Scientist: The target is a MafI family immunity protein from Enterobacterales: MISDKSVNRALIEDLAKFSDTQDVIEFLFGTAEGLVADERYAEADTLREAIDSLSAMYTTLTDFAGEIARLNFQVERLKDRVGE

The starting antibody Fv, with heavy (HC) and light (LC) chains each numbered sequentially, is: VH: EVQLQESGPSLVKPSQTLSLTCSVTGDSVTRKFWSWIRKFPGNKLEYMGYIAKTGKTVYHPSLKSRISITRDTSKNQYYLQLNSVTTEDTATYYCASILLSVWGAGTTVTVSS VL: DIVLTQSPATLSVTPGDSVSLSCRASQSVKNHLHWYQQKSHESPRLLIKYAAMLNSGIPSRFSGSGSGTDFTLSINSVETEDFGMYFCQQNYVSPGTFGGGTKLEIK

In silico complex, binder last:
């Protein structure tokens, strides 16, 4: 029987290999489907909640990046008017 | 880069077994989860099932009694077998990665006497 | 099974138009809703995952929105290569299911 702690450690070690949020989400989804195949539904649901949170945070951060780019453009326009 | 290619017969008679092969290149068949999907005439898509890294399978409940997904690690392939086919199994069959981000080209199978 | 209902069934537009395609789920799938494009004689191509996450390599004129039961795929300024079939898919509740598709065609 694999304990919850040993599953979490293995997951953290595999996540350290990924540099892209989309790769991490794909890995977590596959892990959750593996747990479904093993009839470990509660653990699979926990990972699905993590995927839900991570994908929502990624979308929010993408929205923030767009807003920052918009504001930086405005700042550069103001600098051009002032800076001479 | 992962590539998938289906192969198998284009015509199968009713009551026979449909057997398809998916050849995987650019990754090991044991390193990811692999799926079979089919598209019926009329553009209806059905997720048939998948094989996990461990070799365990999960199938669509309506197919569970006649479907088998297996793999061969030495050939880097995985397979679909669908028993007791009828004309309602006429479709284009695709292999795909579990998140459906990589798809094979598809192979059209007609079930006809 | 979760039923995904896509509307409209067919959408006729001129290149340059902006469009929205609808997908409605029979019960909540949270944000586990994905969008695919399929052109004639090609395999499906993943556009949007998790309702709003643009897949790598997909043009930014595509965007997704929604959560729970109501989802929208938007295409800003349709290009000639965008014509084809569009499908939504959920993988929140097994078995994963697809919508019936929307055909985007040239007017």
């Amino acid at each position: 029987m694999i304990s919850d702690k040993s599953v979490n450690r293995a997951l953290i070690e595999d996540l350290a290999k990924f540099s892209d949020t989309q790769d991490v989400i794909e890995f977590l989804f596959g892990t959750a489907e593996g747990l479904v195949a093993d009839e470990r539904y509660a653990e699979a649901d926990t990972l699905r909640e993590a995927i839900d949170s991570l994908s929502a945070m990624y979308t929010t951060l993408t929205d923030f990046a767009g807003e920052i780019a918009r504001l930086n453009f405005q700042v550069e326009r103001l600098k051009d008017r002032v800076g001479e | 880069e992962v590539q998938l290619q289906e192969s198998g017969p284009s015509l199968v008679k009713p009551s026979q077994t449909l057997s398809l092969t998916c050849s995987v290149t650019g990754d090991s068949v044991t390193r990811k989860f692999w799926s079979w999907i089919r598209k019926f005439p009329g553009n209806k898509l059905e997720y048939m099932g998948y094989i996990a890294k461990t070799g365990k399978t999960v199938y669509h409940p309506s197919l569970k009694s006649r479907i088998s997904i297996t793999r061969d690690t030495s050939k880097n392939q995985y397979y679909l077998q669908l028993n007791s086919v009828t004309t309602e199994d006429t479709a284009t069959y695709y292999c795909a990665s579990i998140l459906l981000s990589v798809w094979g080209a598809g192979t059209t199978v007609t079930v006809s006497s | 099974d979760i039923v995904l209902t896509q509307s409209p069934a067919t959408l006729s537009v001129t290149p340059g138009d902006s469009v929205s395609l609808s997908c409605r789920a029979s019960q909540s799938v949270k944000n586990h809703l994905h969008w695919y494009q399929q052109k004639s004689h090609e395999s499906p191509r993943l556009l949007i995952k998790y309702a709003a996450m643009l897949n790598s390599g997909i043009p930014s004129r595509f965007s997704g929105s929604g959560s729970g039961t109501d989802f929208t795929l938007s295409i800003n300024s349709v290009e000639t290569e965008d014509f084809g079939m569009y499908f939504c898919q959920q993988n929140y509740v097994s078995p994963g299911t697809f919508g019936g598709g929307t055909k985007l065609e040239i007017k």

Colleague: All structures and binding outcomes here are predictions, with no experimental measurements behind them.

Scientist: Does the candidate with LC N91T and Y92L, in CDR-L3, bind more tightly than the starting design?

Colleague: Yes, it is predicted to, and it becomes the incumbent. LC T91 rests on target F29 as the asparagine did. The tyrosine only grazed target R48, whereas LC L92 packs against it and adds a backbone hydrogen bond. LC K49 also gains a salt bridge to target E26. The loop may sit better, but neither mutation can take sole credit.

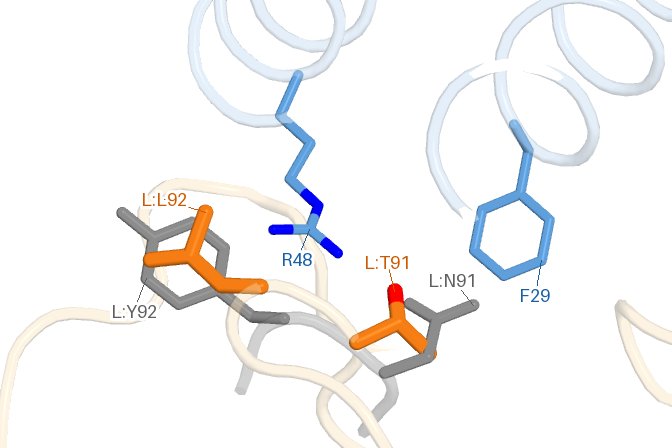
LC N91T and Y92L beside target F29 and R48, with old side chains gray, new ones orange and target residues blue. Dashes in these pictures mark polar contacts in a single prediction; some don't hold up in repeat predictions, and the text doesn't count them.

Scientist: Is LC L92K tolerated without loss of affinity?

Colleague: Yes, predicted affinity is about unchanged, and the incumbent stays. Lysine gives up the packing on target R48 but keeps the backbone hydrogen bond, so that packing seems dispensable.

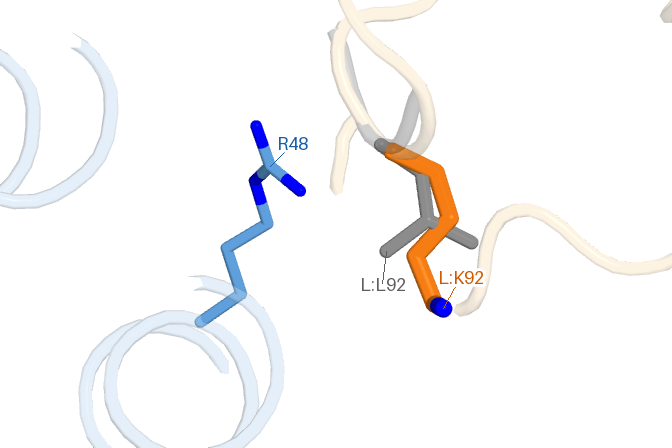
LC L92K beside target R48.

Scientist: Would HC Y50F, in CDR-H2, change binding?

Colleague: Yes, modelled binding is weaker. The tyrosine hydrogen bonds to both the side chain and backbone of target E33. Phenylalanine packs against target G30 and E33 but has no hydroxyl, and losing those bonds probably explains the drop.

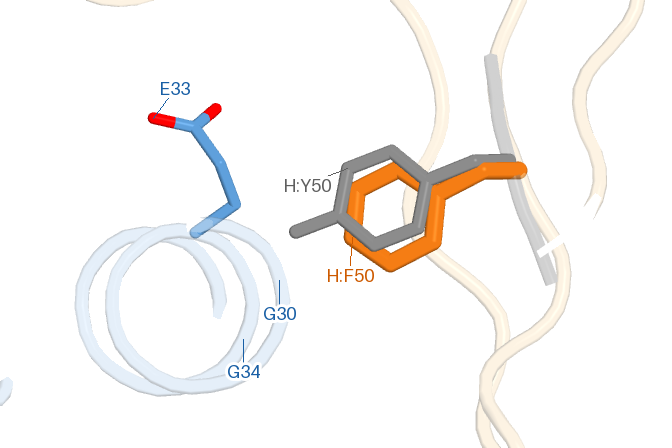
HC Y50F near target G30, E33 and G34, with the old binder laid onto the new pose.

Scientist: Does the antibody bind better with LC Y50I, in CDR-L2?

Colleague: No, it is predicted to bind worse. The tyrosine ring spans target I25, I51 and S55. Isoleucine loses I25, and LC N31 loses contacts with target D52. Being hydrophobic is apparently not enough without the ring's reach.

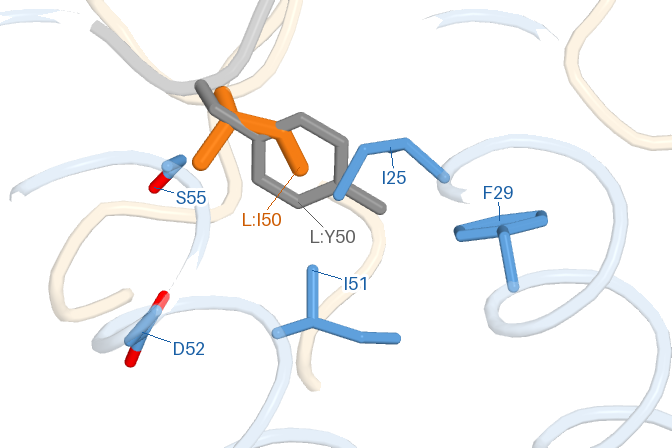
LC Y50I with target I25, F29, I51, D52 and S55.

Scientist: What does HC V58R, in CDR-H2, do to affinity?

Colleague: It lowers predicted affinity sharply. Valine nestles against target V36 and A37. Arginine hydrogen bonds to the V36 backbone but leaves A37, while LC N31 and H32 lose hydrogen bonds elsewhere. A long, charged side chain on this small nonpolar patch may unsettle the wider interface.

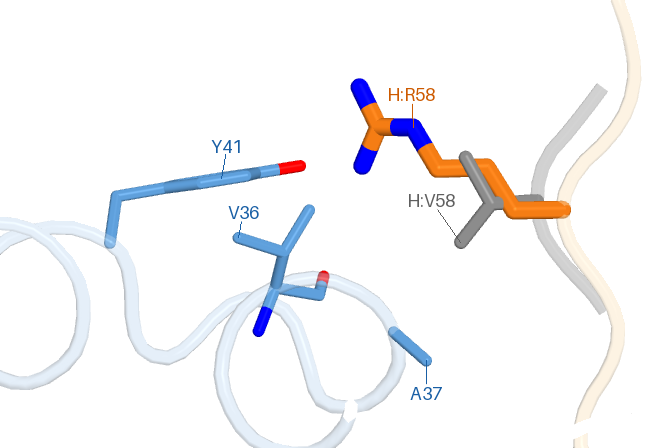
HC V58R with target V36, A37 and Y41.

Scientist: Does combining HC V58A with LC Y50H give tighter binding?

Colleague: No, computed binding is far weaker. No reliable bound arrangement emerges, so the new contacts are unknown. Alanine offers less surface to target V36 and A37, and histidine is smaller and more polar than the tyrosine covering target I25 and I51. Either or both could be responsible.

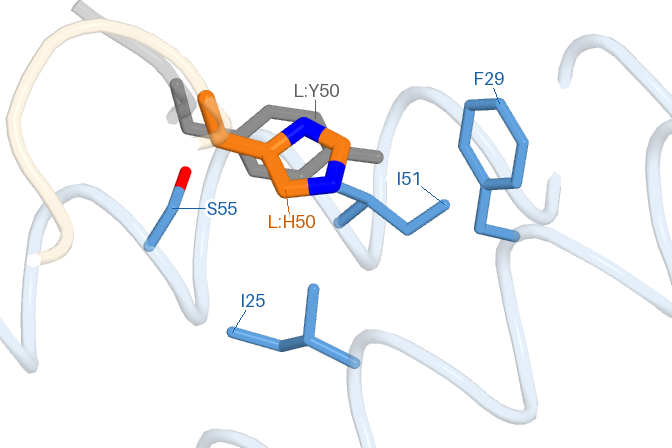
LC Y50H with target I25, F29, I51 and S55.

Scientist: Are LC T91N and L92D tolerated together?

Colleague: No, predicted affinity falls. The restored asparagine still touches target F29, and aspartate keeps only the backbone bond to target R48. LC K49 loses its salt bridge to target E26, and LC L54 its backbone bond to target Q22. Adding negative charge against an acidic target may hurt, but so may the reversion.

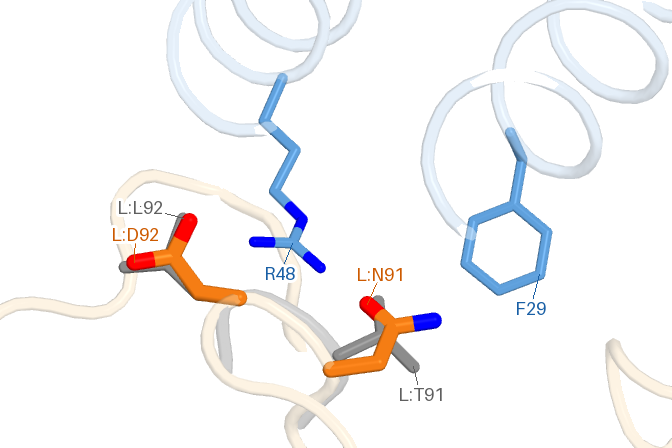
LC T91N and L92D beside target F29 and R48.

Scientist: Would HC V58I with LC L92Y bind any differently?

Colleague: Yes, more weakly in the prediction. Isoleucine keeps valine's contacts with target V36 and A37. Tyrosine keeps the backbone bond to target R48 without packing on it, and LC S94 slips off V36. Lysine shed the same R48 packing harmlessly, so these contacts don't clearly explain the result.

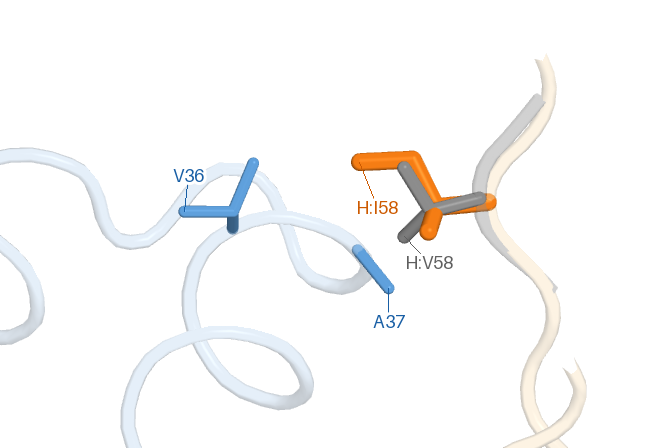
HC V58I against target V36 and A37, with the old binder laid onto the new pose.

Scientist: Is binding better with LC N31F, in CDR-L1, and LC K49N, in the framework?

Colleague: No, it is expected to be worse. Phenylalanine trades asparagine's side-chain hydrogen bonds at target D52 and S55 for packing on S55 and A56. LC K49 bonded to target Q22 and paired with E26, whereas the shorter, neutral asparagine hardly reaches E26. Polar contacts go at both sites, so either could matter.

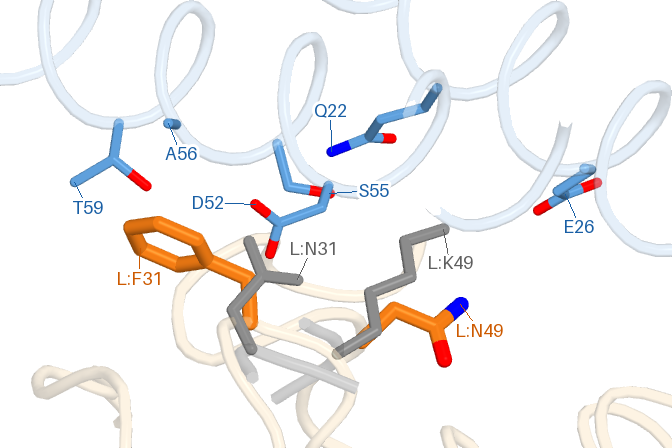
LC N31F and K49N with target Q22, E26, D52, S55, A56 and T59.

Scientist: What does LC N31F do when paired with LC S56N, in CDR-L2?

Colleague: Nothing meaningful; predicted affinity holds steady, and the incumbent stays. Phenylalanine makes the same trade, and LC position 56 goes from brushing target Q22 to having no lasting contact. That points to LC K49N as the previous candidate's problem, though it is never tested alone.

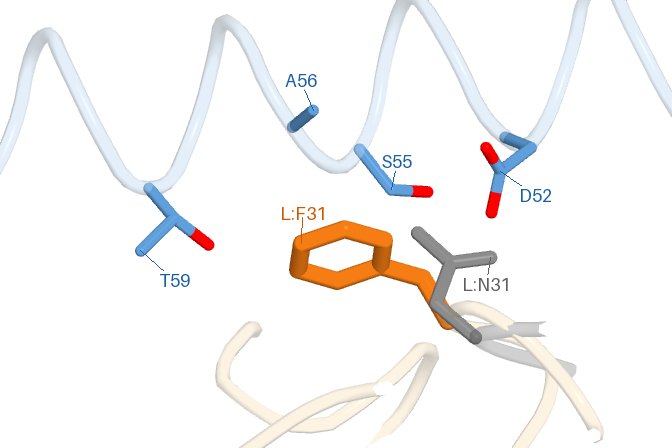
LC N31F with target D52, S55, A56 and T59.

Scientist: Does the LC N31R candidate bind more tightly than the incumbent?

Colleague: Yes, it is predicted to, and it takes over. Arginine gives up asparagine's side-chain hydrogen bonds but keeps the backbone bond to target D52 and lies along D52, S55 and A56. It plausibly combines the reach of phenylalanine with a positive charge suited to this acidic helix, although no salt bridge appears.

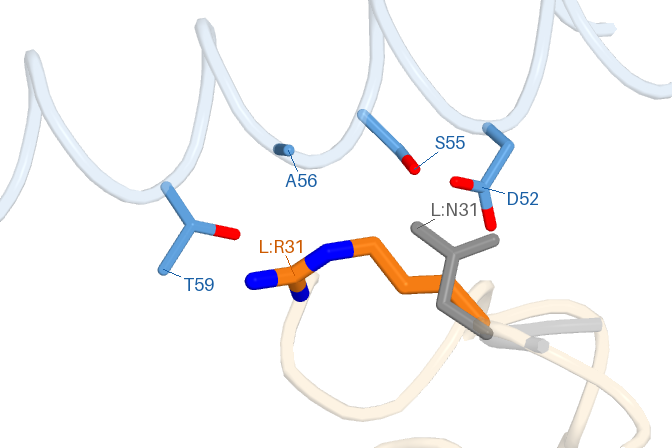
LC N31R with target D52, S55, A56 and T59.

Scientist: Can CDR-L2 take LC Y50R and M53L without losing affinity?

Colleague: No, predicted affinity drops steeply, and the model finds no dependable placement. The tyrosine covered target I25, I51 and S55, while the methionine touched Q22, I25, S55 and Y58. Introducing a charge and a branched side chain could disrupt this shared patch, but this candidate can't separate them.

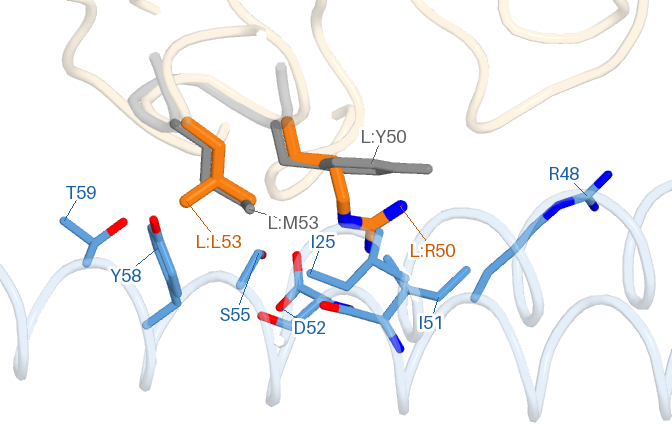
LC Y50R and M53L laid onto the earlier design's pose, near target I25, R48, I51, D52, S55, Y58 and T59.

Scientist: Would HC L100N, in CDR-H3, with LC K30R, in CDR-L1, make a difference?

Colleague: Yes, modelled binding is stronger, making this the incumbent. The leucine had no stable contact, while HC N100 hydrogen bonds to and packs against target E26. LC R30 replaces lysine's salt bridge to target E49 with bridges to D45 and D52, helped perhaps by its broad guanidinium group. Both changes look useful, but their shares are unknown.

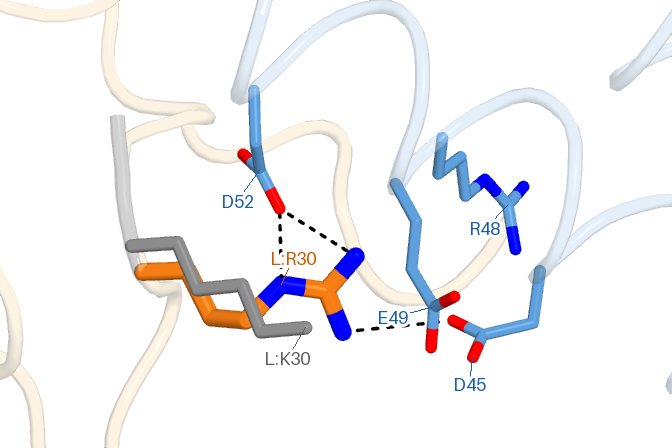
LC K30R with target D45, R48, E49 and D52.

Scientist: Does LC H32Y, in CDR-L1, improve binding?

Colleague: No, predicted binding is much worse. Like histidine, tyrosine hydrogen bonds to target D52 and the R48 backbone and packs on R48 and I51, so local contacts don't explain it. HC V58 and LC S94 lose target V36, and HC F33 loses target F29, suggesting that the larger ring shifts the antibody.

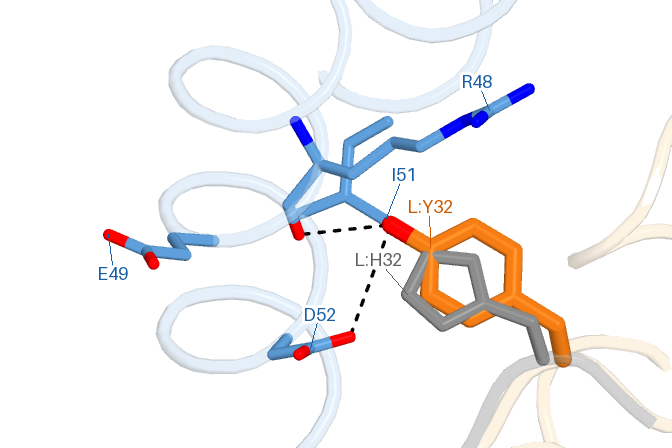
LC H32Y with target R48, E49, I51 and D52.

Scientist: What does LC Y50R alone do to affinity?

Colleague: It greatly lowers predicted affinity, again leaving no trustworthy pose. So it is damaging even without LC M53L. As with isoleucine, the likely problem is losing the aromatic cover over target I25 and I51, here compounded by a charge.

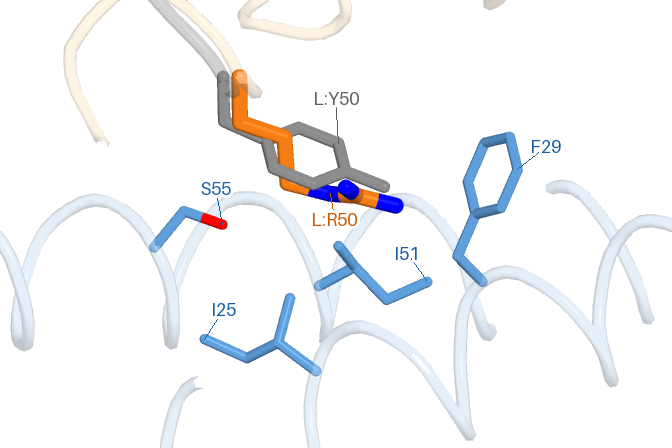
LC Y50R with target I25, F29, I51 and S55.

Scientist: Which design comes out best overall?

Colleague: The one carrying HC L100N and LC K30R, N31R, N91T and Y92L. It is predicted to bind far better than the start, with moderate confidence in the interface. Its sequence is: VH: EVQLQESGPSLVKPSQTLSLTCSVTGDSVTRKFWSWIRKFPGNKLEYMGYIAKTGKTVYHPSLKSRISITRDTSKNQYYLQLNSVTTEDTATYYCASILNSVWGAGTTVTVSS VL: DIVLTQSPATLSVTPGDSVSLSCRASQSVRRHLHWYQQKSHESPRLLIKYAAMLNSGIPSRFSGSGSGTDFTLSINSVETEDFGMYFCQQTLVSPGTFGGGTKLEIK

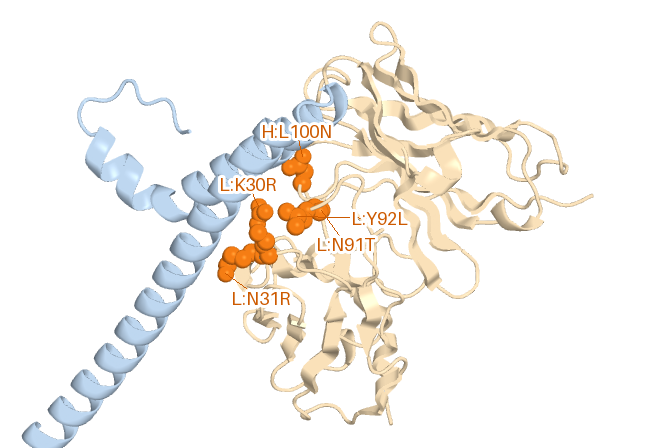
The final complex, with the target pale blue, the binder pale orange and side chains that differ from the start as orange spheres.

Scientist: So what does this target want from a binder?

Colleague: The predictions favor nonpolar packing flanked by partners for its acidic residues. They keep aromatic LC Y50, beside LC M53, over target I25 and I51, and compact HC V58 on target V36 and A37. HC F33, I98 and L99 and LC T91 surround target F29, though only the last is varied.

Among polar contacts, they favor the HC Y50 hydroxyl at target E33, histidine at LC 32 and arginine at LC 31. With less direct evidence, they also favor LC R30 at target D45 and D52, HC N100 at target E26 and LC K49 at target Q22. LC 92 bonds through its backbone and accepts leucine or lysine.

They argue against removing that hydroxyl, replacing the LC Y50 ring, enlarging LC H32 to tyrosine, or putting arginine on the nonpolar patches, however acidic the target is overall.